# Antibody Fv design against SpoVG

The target is the bacterial putative septation protein SpoVG.

Target sequence: MQVTEVRIRKVGQDGSKMKAVCSVTFDNVFVVHDIKVVEGERGLFVAMPSRRTPAGEFRDIAHPITSDARQTIQEAILKAYQEME

Starting Fv, numbered sequentially along each chain: VH: EVKLEESGGGLVQPGGSMKLSCVASGFKSSFYRMNWVRQSPEKGLEWVAEIFIQLNKAVTYYAESVKGRFTISSDKSKRSVYLQMNNLRAEDTGIYFCSLEVNWDNYWGQGTLVTVSS VL: QAVVTQESALTTSPGETVTLTCRSSTGAAISRDGVNWVQEKPDHLFTGLIGGASIRTPGVPARFSGSLIGDKAALTITGAQTDDEAIYFCALWLSKQWVFGGGTKLTVL

Folding the sequences together gives this model.
Amino acid sequence: MQVTEVRIRKVGQDGSKMKAVCSVTFDNVFVVHDIKVVEGERGLFVAMPSRRTPAGEFRDIAHPITSDARQTIQEAILKAYQEME
Amino acid sequence: EVKLEESGGGLVQPGGSMKLSCVASGFKSSFYRMNWVRQSPEKGLEWVAEIFIQLNKAVTYYAESVKGRFTISSDKSKRSVYLQMNNLRAEDTGIYFCSLEVNWDNYWGQGTLVTVSS
Amino acid sequence: QAVVTQESALTTSPGETVTLTCRSSTGAAISRDGVNWVQEKPDHLFTGLIGGASIRTPGVPARFSGSLIGDKAALTITGAQTDDEAIYFCALWLSKQWVFGGGTKLTVL
């Protein structure tokens, strides 16, 4: 599985923890929208799209299930984010 | 397979200096964190320092007990992290572990013993 | 000044489910990216288990899971095995530093 496109835009006001929203295309055939770059307590990280359950919890609606997939997605998105600077 | 190898520990007198090294292999990311954590009978596990490698940038964090005395640094080309320890005290004695965090996967080395004694 | 609090000891039996907990003494909110669980076995053999509050490191058995429950981080072992007898540390990222708990000694009888 390869990331074949990242579309990214900066969002939020100065001081906001959400820094960017992006979409990622895999193998030129599948896209996941609403992936976020977030400034967490430990620096930037990639948050997968999620929704609030009736119990008030957030659950990812799409997420990598292997470490290689997580690294591939994070690497592509964070590189794209740094290039916007 | 991710592997970590610490080196550089030994015996040093109070007020002395020592440099620890850790080589990490078996991972491909340009975004990763390296930590030094020490263990002693008196204090258990105590975090010492972190370096967060972010492609061409690095951010460092230190425990209050070591600020101004210890410096964490890296050599990305060698996948290595270092801990320069100056003005060592008896309470710095312990087993020093290197750990790697790559996108939340967390790996630990075998440790290197540092003894600060006269 | 925050201390990370864990149960000092827990006892379970093979096949049972056991949950270890971890919280800041001040009740500070726990960020998902600021939770690590580590297993220690003799002699000073540390194995990273869980990062990001819930992500198993490759090679960690599926019986280990992590979650956030209220103001606590939790490590659950579903179907404990005798070789799960170990000391389990959590670390929380609080005010730009990792703070380790005192560890929970898990006995499996």

All structures and outcomes here are computed predictions, not measurements.

## Round 1: light D33E

Benchmarked against the starting sequence, light D33E ranks higher for predicted binding and becomes the parent sequence. In CDR-L1, D33 offers only a backbone hydrogen bond to target R42. Glutamate keeps it, adds one to the target E41 backbone and rests against target G40 and R42, probably thanks to its longer reach.

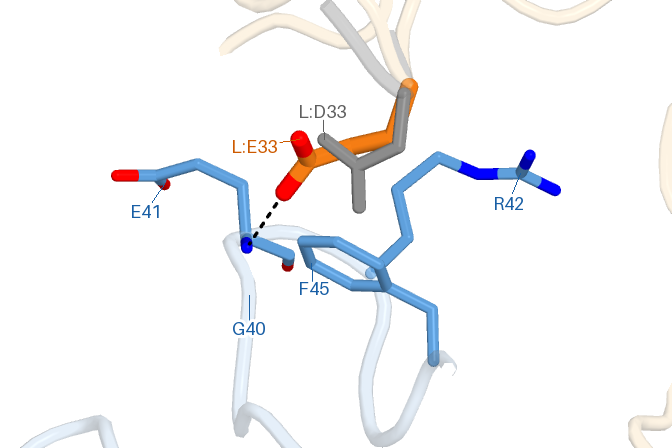
Light D33E beside target G40, E41, R42 and F45, with the old side chain gray, the new one orange and target residues blue. Each close-up shows one of several predicted models, with close polar atoms joined by dashes; the description keeps to bonds found in a majority of the models.

## Round 2: heavy N103S

Carrying heavy N103S, the binder improves in predicted binding, and the substitution is kept. This CDR-H3 position still hydrogen-bonds to target R70 through its backbone, but its side-chain bond moves from the R70 backbone to the R70 side chain, and its packing shifts from target Q74 to Q71. Serine may fit this helix more easily, although heavy K57 loses a salt bridge to target E85.

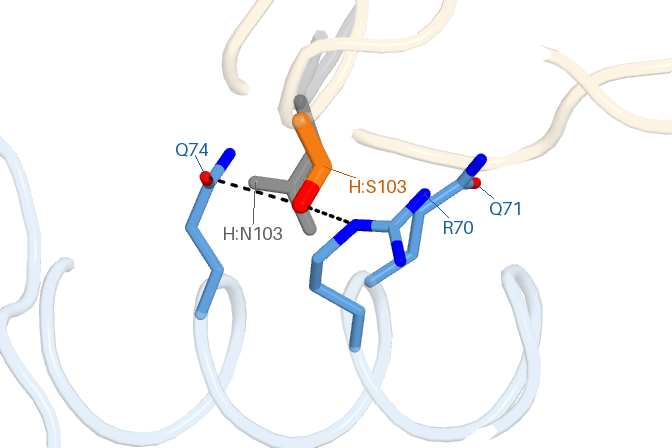
Heavy N103S beside target R70, Q71 and Q74.

## Round 3: heavy D105L

If you make heavy D105L, predicted binding drops sharply, so the parent sequence stays. In CDR-H3, D105 hydrogen-bonds to target S67 and forms a salt bridge with target R70. Leucine merely leans on S67, and heavy S103 also loses its bonds to R70. New packing from light I55 apparently cannot replace this polar network.

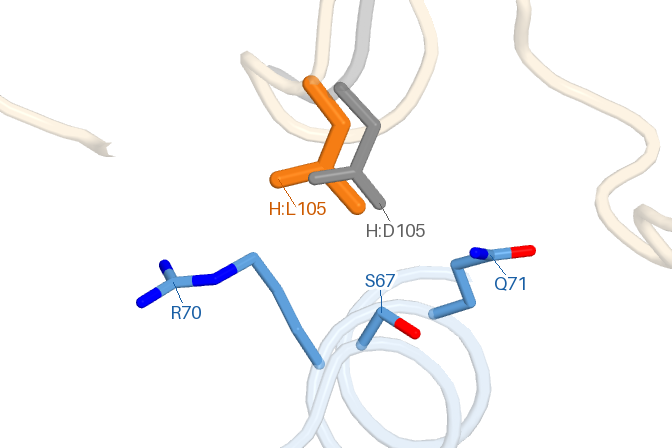
Heavy D105L beside target S67, R70 and Q71.

## Round 4: heavy R33Y, heavy S103D, light E33F

Together, heavy R33Y, heavy S103D and light E33F are predicted to underperform the parent sequence badly and are dropped. The set replaces both residues that hydrogen-bond to the backbone of the target E41–R42 loop with aromatics, and alters a partner of target R70. No reliable complex emerges, so contacts cannot assign blame.

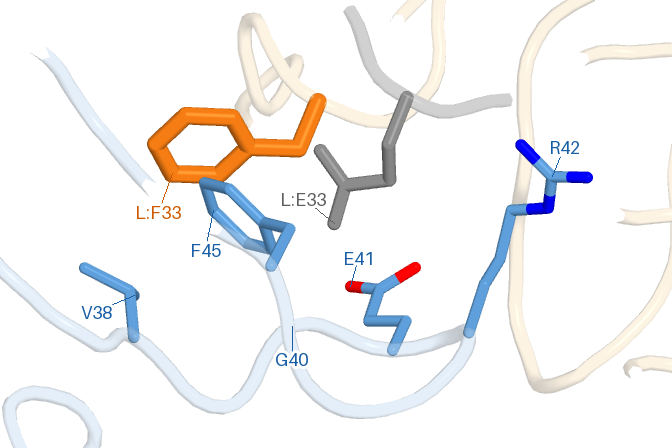
Light E33F with target V38, G40, E41, R42 and F45.

## Round 5: heavy S103K

Consider heavy S103K. Predicted affinity falls far below that of the parent sequence, which is retained. The binder's placement is too uncertain to read contacts, but a long cation may be unwelcome where serine bonds to the positive target R70.

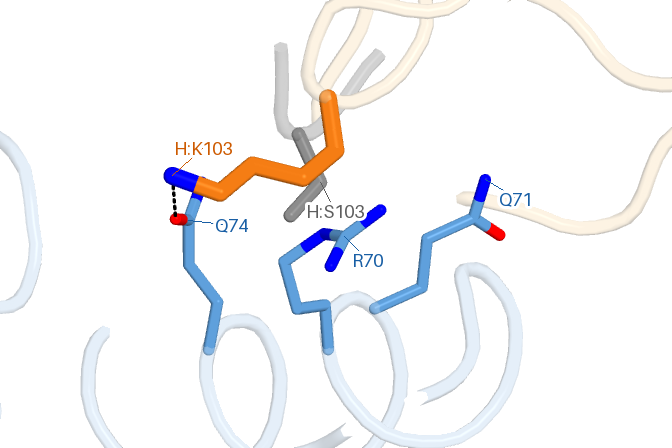
Heavy S103K with target R70, Q71 and Q74.

## Round 6: heavy Q54N, heavy S103L, light S31R

Versus the parent sequence, heavy Q54N with heavy S103L and light S31R is predicted to bind worse and is discarded. Heavy N54 gains a hydrogen bond to target Q82, but heavy L103 lacks serine's side-chain bond to target R70. Light R31 lies against target E41, near the like charge of target K17, and light W93 loses its bond to the E41 backbone. Any of these drawbacks could contribute.

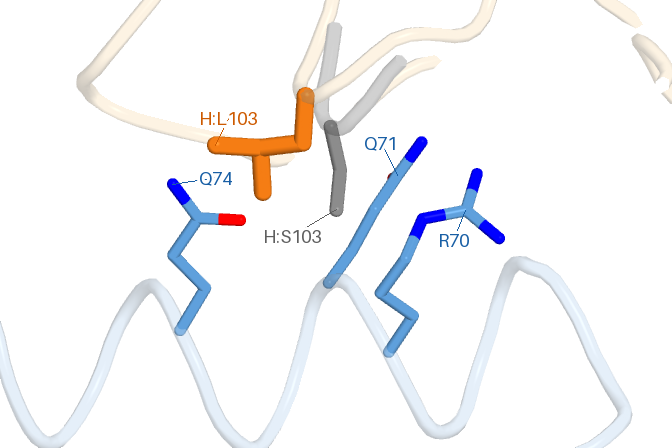
Heavy S103L beside target R70, Q71 and Q74.

## Round 7: heavy R33H, heavy F52W, heavy N56K

Benchmarked against the parent sequence, heavy R33H, F52W and N56K together rank higher for predicted binding, and all are carried forward. In CDR-H1, histidine keeps the bond to the target R42 backbone, adds one to its side chain and removes an arginine–arginine pairing that is probably repulsive.

In CDR-H2, W52 covers target R42 and G43, where phenylalanine only grazes the loop. Heavy K56, unlike asparagine, reaches target Q82 and forms a salt bridge with target E85, while heavy Q54 and L55 gain hydrogen bonds to Q82. This round cannot apportion the credit.

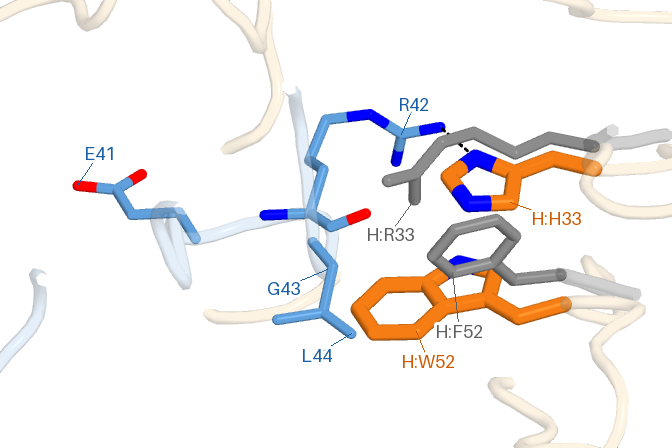
Heavy R33H and F52W beside target E41, R42, G43 and L44.

## Round 8: heavy F31R

Carrying heavy F31R, the binder is severely impaired in predicted binding, so phenylalanine stays. This CDR-H1 ring lies across target E75, L78, K79 and Q82. Arginine keeps only L78, and heavy Q54 and L55 lose contacts too. The helix face seems to need a broad, nonpolar partner.

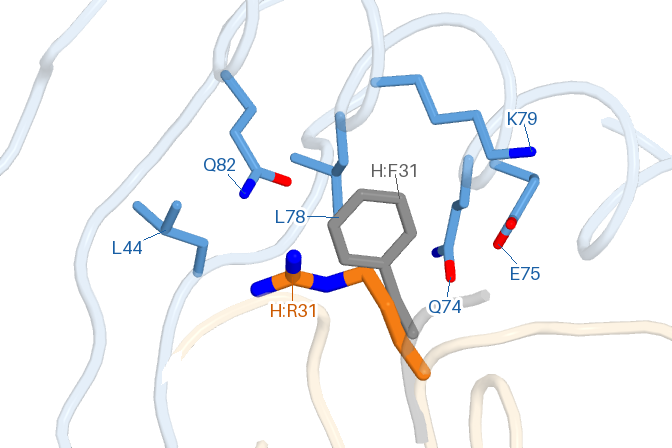
Heavy F31R beside target L44, Q74, E75, L78, K79 and Q82.

## Round 9: heavy K56N

If you revert heavy K56 with K56N, predicted binding stays about level, and the parent sequence keeps lysine. The salt bridge to target E85 disappears, as do the hydrogen bonds from heavy Q54, L55 and K56 to target Q82. These seem dispensable, suggesting that round 7's gain comes from heavy R33H, F52W or both.

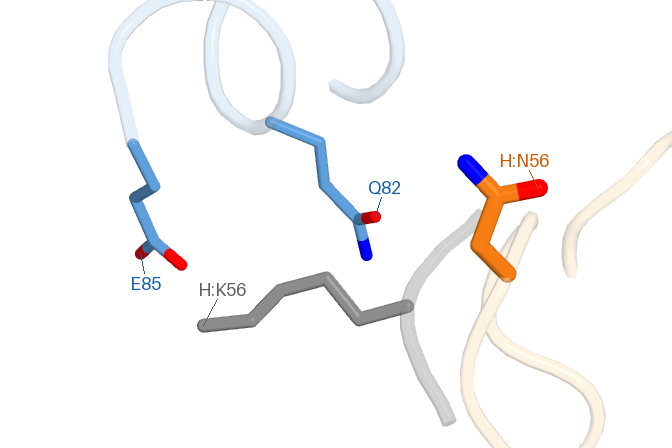
Heavy K56N with target Q82 and E85.

## Round 10: heavy H33R, heavy V102I, heavy W104F

The set of heavy H33R, V102I and W104F is predicted to underperform the parent sequence and is not adopted. Arginine again places positive charge beside target R42, and heavy W52 loses its packing there. Heavy I102 touches target Q71 as valine does, but heavy F104 gives up tryptophan's contact with target F45. The changes at R42 and F45 are both plausible causes.

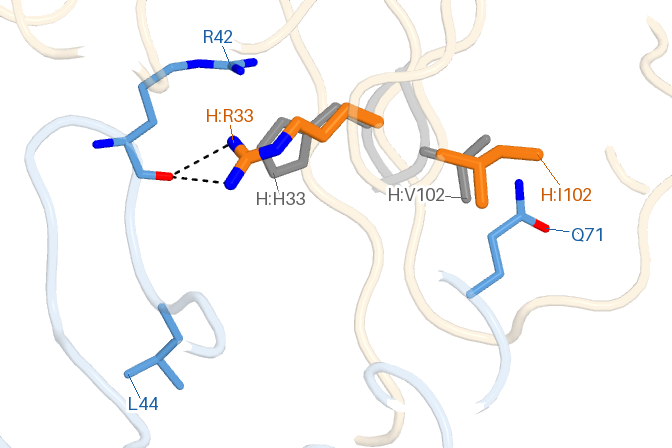
Heavy H33R and V102I beside target R42, L44 and Q71.

## Round 11: light S31D

Consider light S31D. Predicted affinity is neither clearly raised nor lowered, and serine stays. Its hydrogen bond to target E41 gives way to a glancing contact, while light W93 gains packing on E41. That bond appears to matter little.

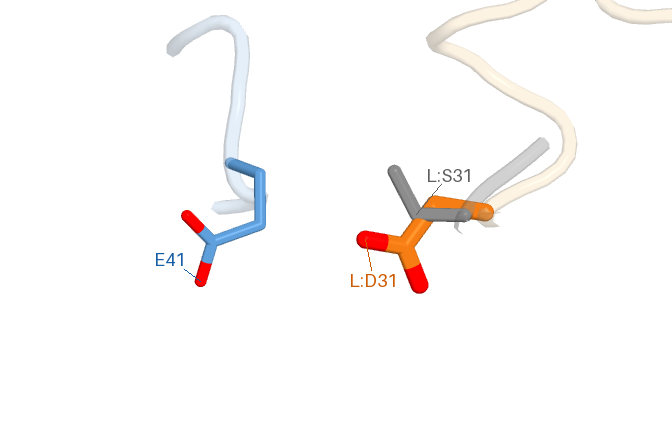
Light S31D beside target E41.

## Round 12: heavy S103R

Versus the parent sequence, heavy S103R is predicted to bind worse and is dropped. Arginine hydrogen-bonds to target Q74 and the target V46 backbone, but loses both of serine's bonds to target R70. Considering the other variants here, a small, neutral, polar side chain seems to fit best.

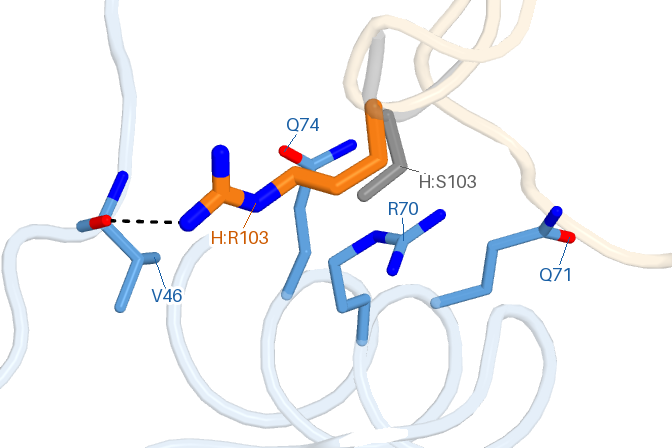
Heavy S103R beside target V46, R70, Q71 and Q74.

## Round 13: heavy S29E, heavy D105S, light E33R

Benchmarked against the parent sequence, heavy S29E with heavy D105S and light E33R ranks far lower for predicted binding and is discarded. Heavy E29 loses the hydrogen bond to target E75, and heavy S105 loses aspartate's links to target S67, R70 and Q71. Light R33 bonds to the target R42 and G43 backbones but lets go of G40 and E41. Losing heavy D105 echoes round 3, though it is not isolated here.

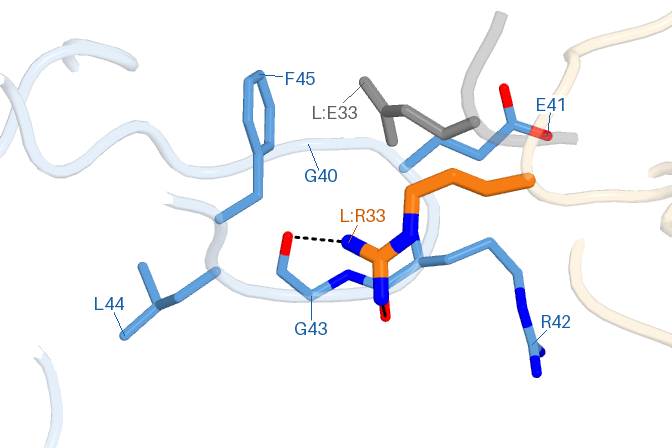
Light E33R beside target G40, E41, R42, G43, L44 and F45.

## Round 14: heavy S29A, heavy L55E, light S31R

Carrying heavy S29A, heavy L55E and light S31R, the binder is greatly impaired in predicted binding, and none is kept. Alanine has no hydroxyl for target E75, heavy E55 keeps target K79 but loses Q82, and light R31 only brushes target E41. Heavy H33 and W52 also lose contacts with target R42, so the damage may be spread out.

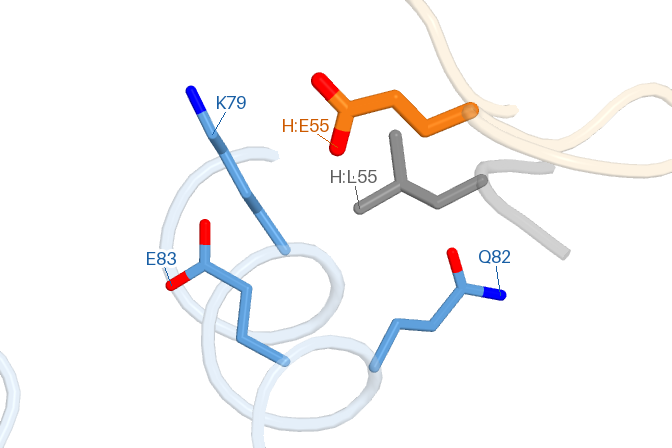
Heavy L55E beside target K79, Q82 and E83.

## Round 15: light I55L

If you make light I55L, predicted binding hardly moves, and isoleucine stays. Both isomers only skim target R70 from CDR-L2, which likely explains the tolerance. Added packing of heavy W104 on R70 brings no evident benefit.

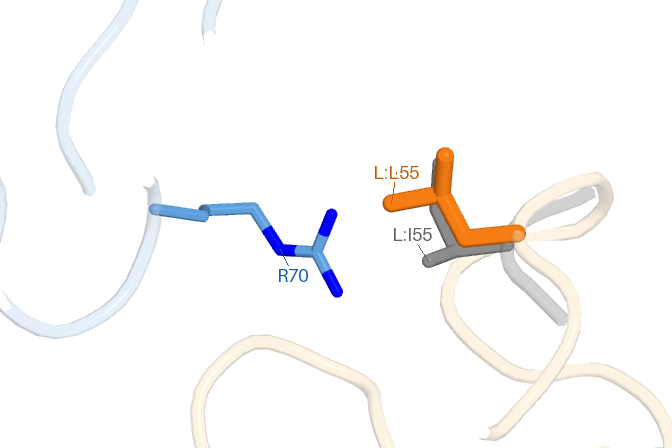
Light I55L beside target R70.

## Round 16: heavy S29N, heavy D105G, light G34V

Combined, heavy S29N, heavy D105G and light G34V are predicted to fall far short of the parent sequence and are dropped. Heavy N29 touches target Q71 and E75 without serine's hydrogen bond, glycine leaves target R70 without its salt bridge, and light V34 adds packing on target E41. The lost polar contacts are the likeliest cause, though no substitution is isolated.

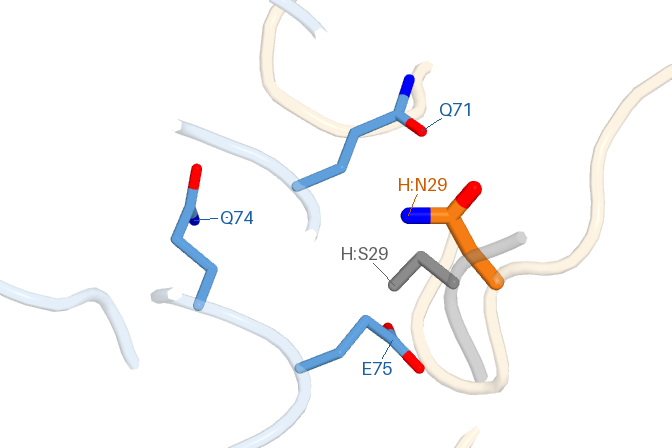
Heavy S29N beside target Q71, Q74 and E75.

## Final design

The best design is that of round 7, combining light D33E with heavy R33H, F52W, N56K and N103S. Its modelled interface is confident, and its predicted binding is far better than the start's.

Final sequence: VH: EVKLEESGGGLVQPGGSMKLSCVASGFKSSFYHMNWVRQSPEKGLEWVAEIWIQLKKAVTYYAESVKGRFTISSDKSKRSVYLQMNNLRAEDTGIYFCSLEVSWDNYWGQGTLVTVSS VL: QAVVTQESALTTSPGETVTLTCRSSTGAAISREGVNWVQEKPDHLFTGLIGGASIRTPGVPARFSGSLIGDKAALTITGAQTDDEAIYFCALWLSKQWVFGGGTKLTVL

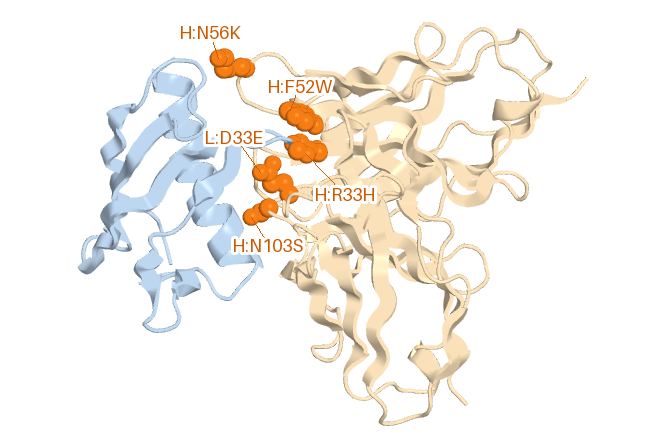
The final complex, with the target pale blue, the binder pale orange and side chains that differ from the start as orange spheres.

## What the predictions favor

Around target R42, the predictions favor acidic and aromatic partners: glutamate at light 33, with heavy H33 and W52 as a pair. The untested heavy E50 and E101 supply salt bridges, and light W93 and W98 add packing.

At target R70, they favor aspartate at heavy 105 and serine at heavy 103, with heavy W104 nearby against target F45. Along target E75 to Q82, they favor phenylalanine at heavy 31. The serines at heavy 29 and 30 hydrogen-bond to E75, although position 29 changes only in combinations and 30 never does.

Heavy 56, light 31 and light 55 tolerate the single substitutions tried. The predictions argue against removing the acid at heavy 105, putting long cations at heavy 103 or replacing heavy F31 with arginine, and more tentatively against arginine facing target R42.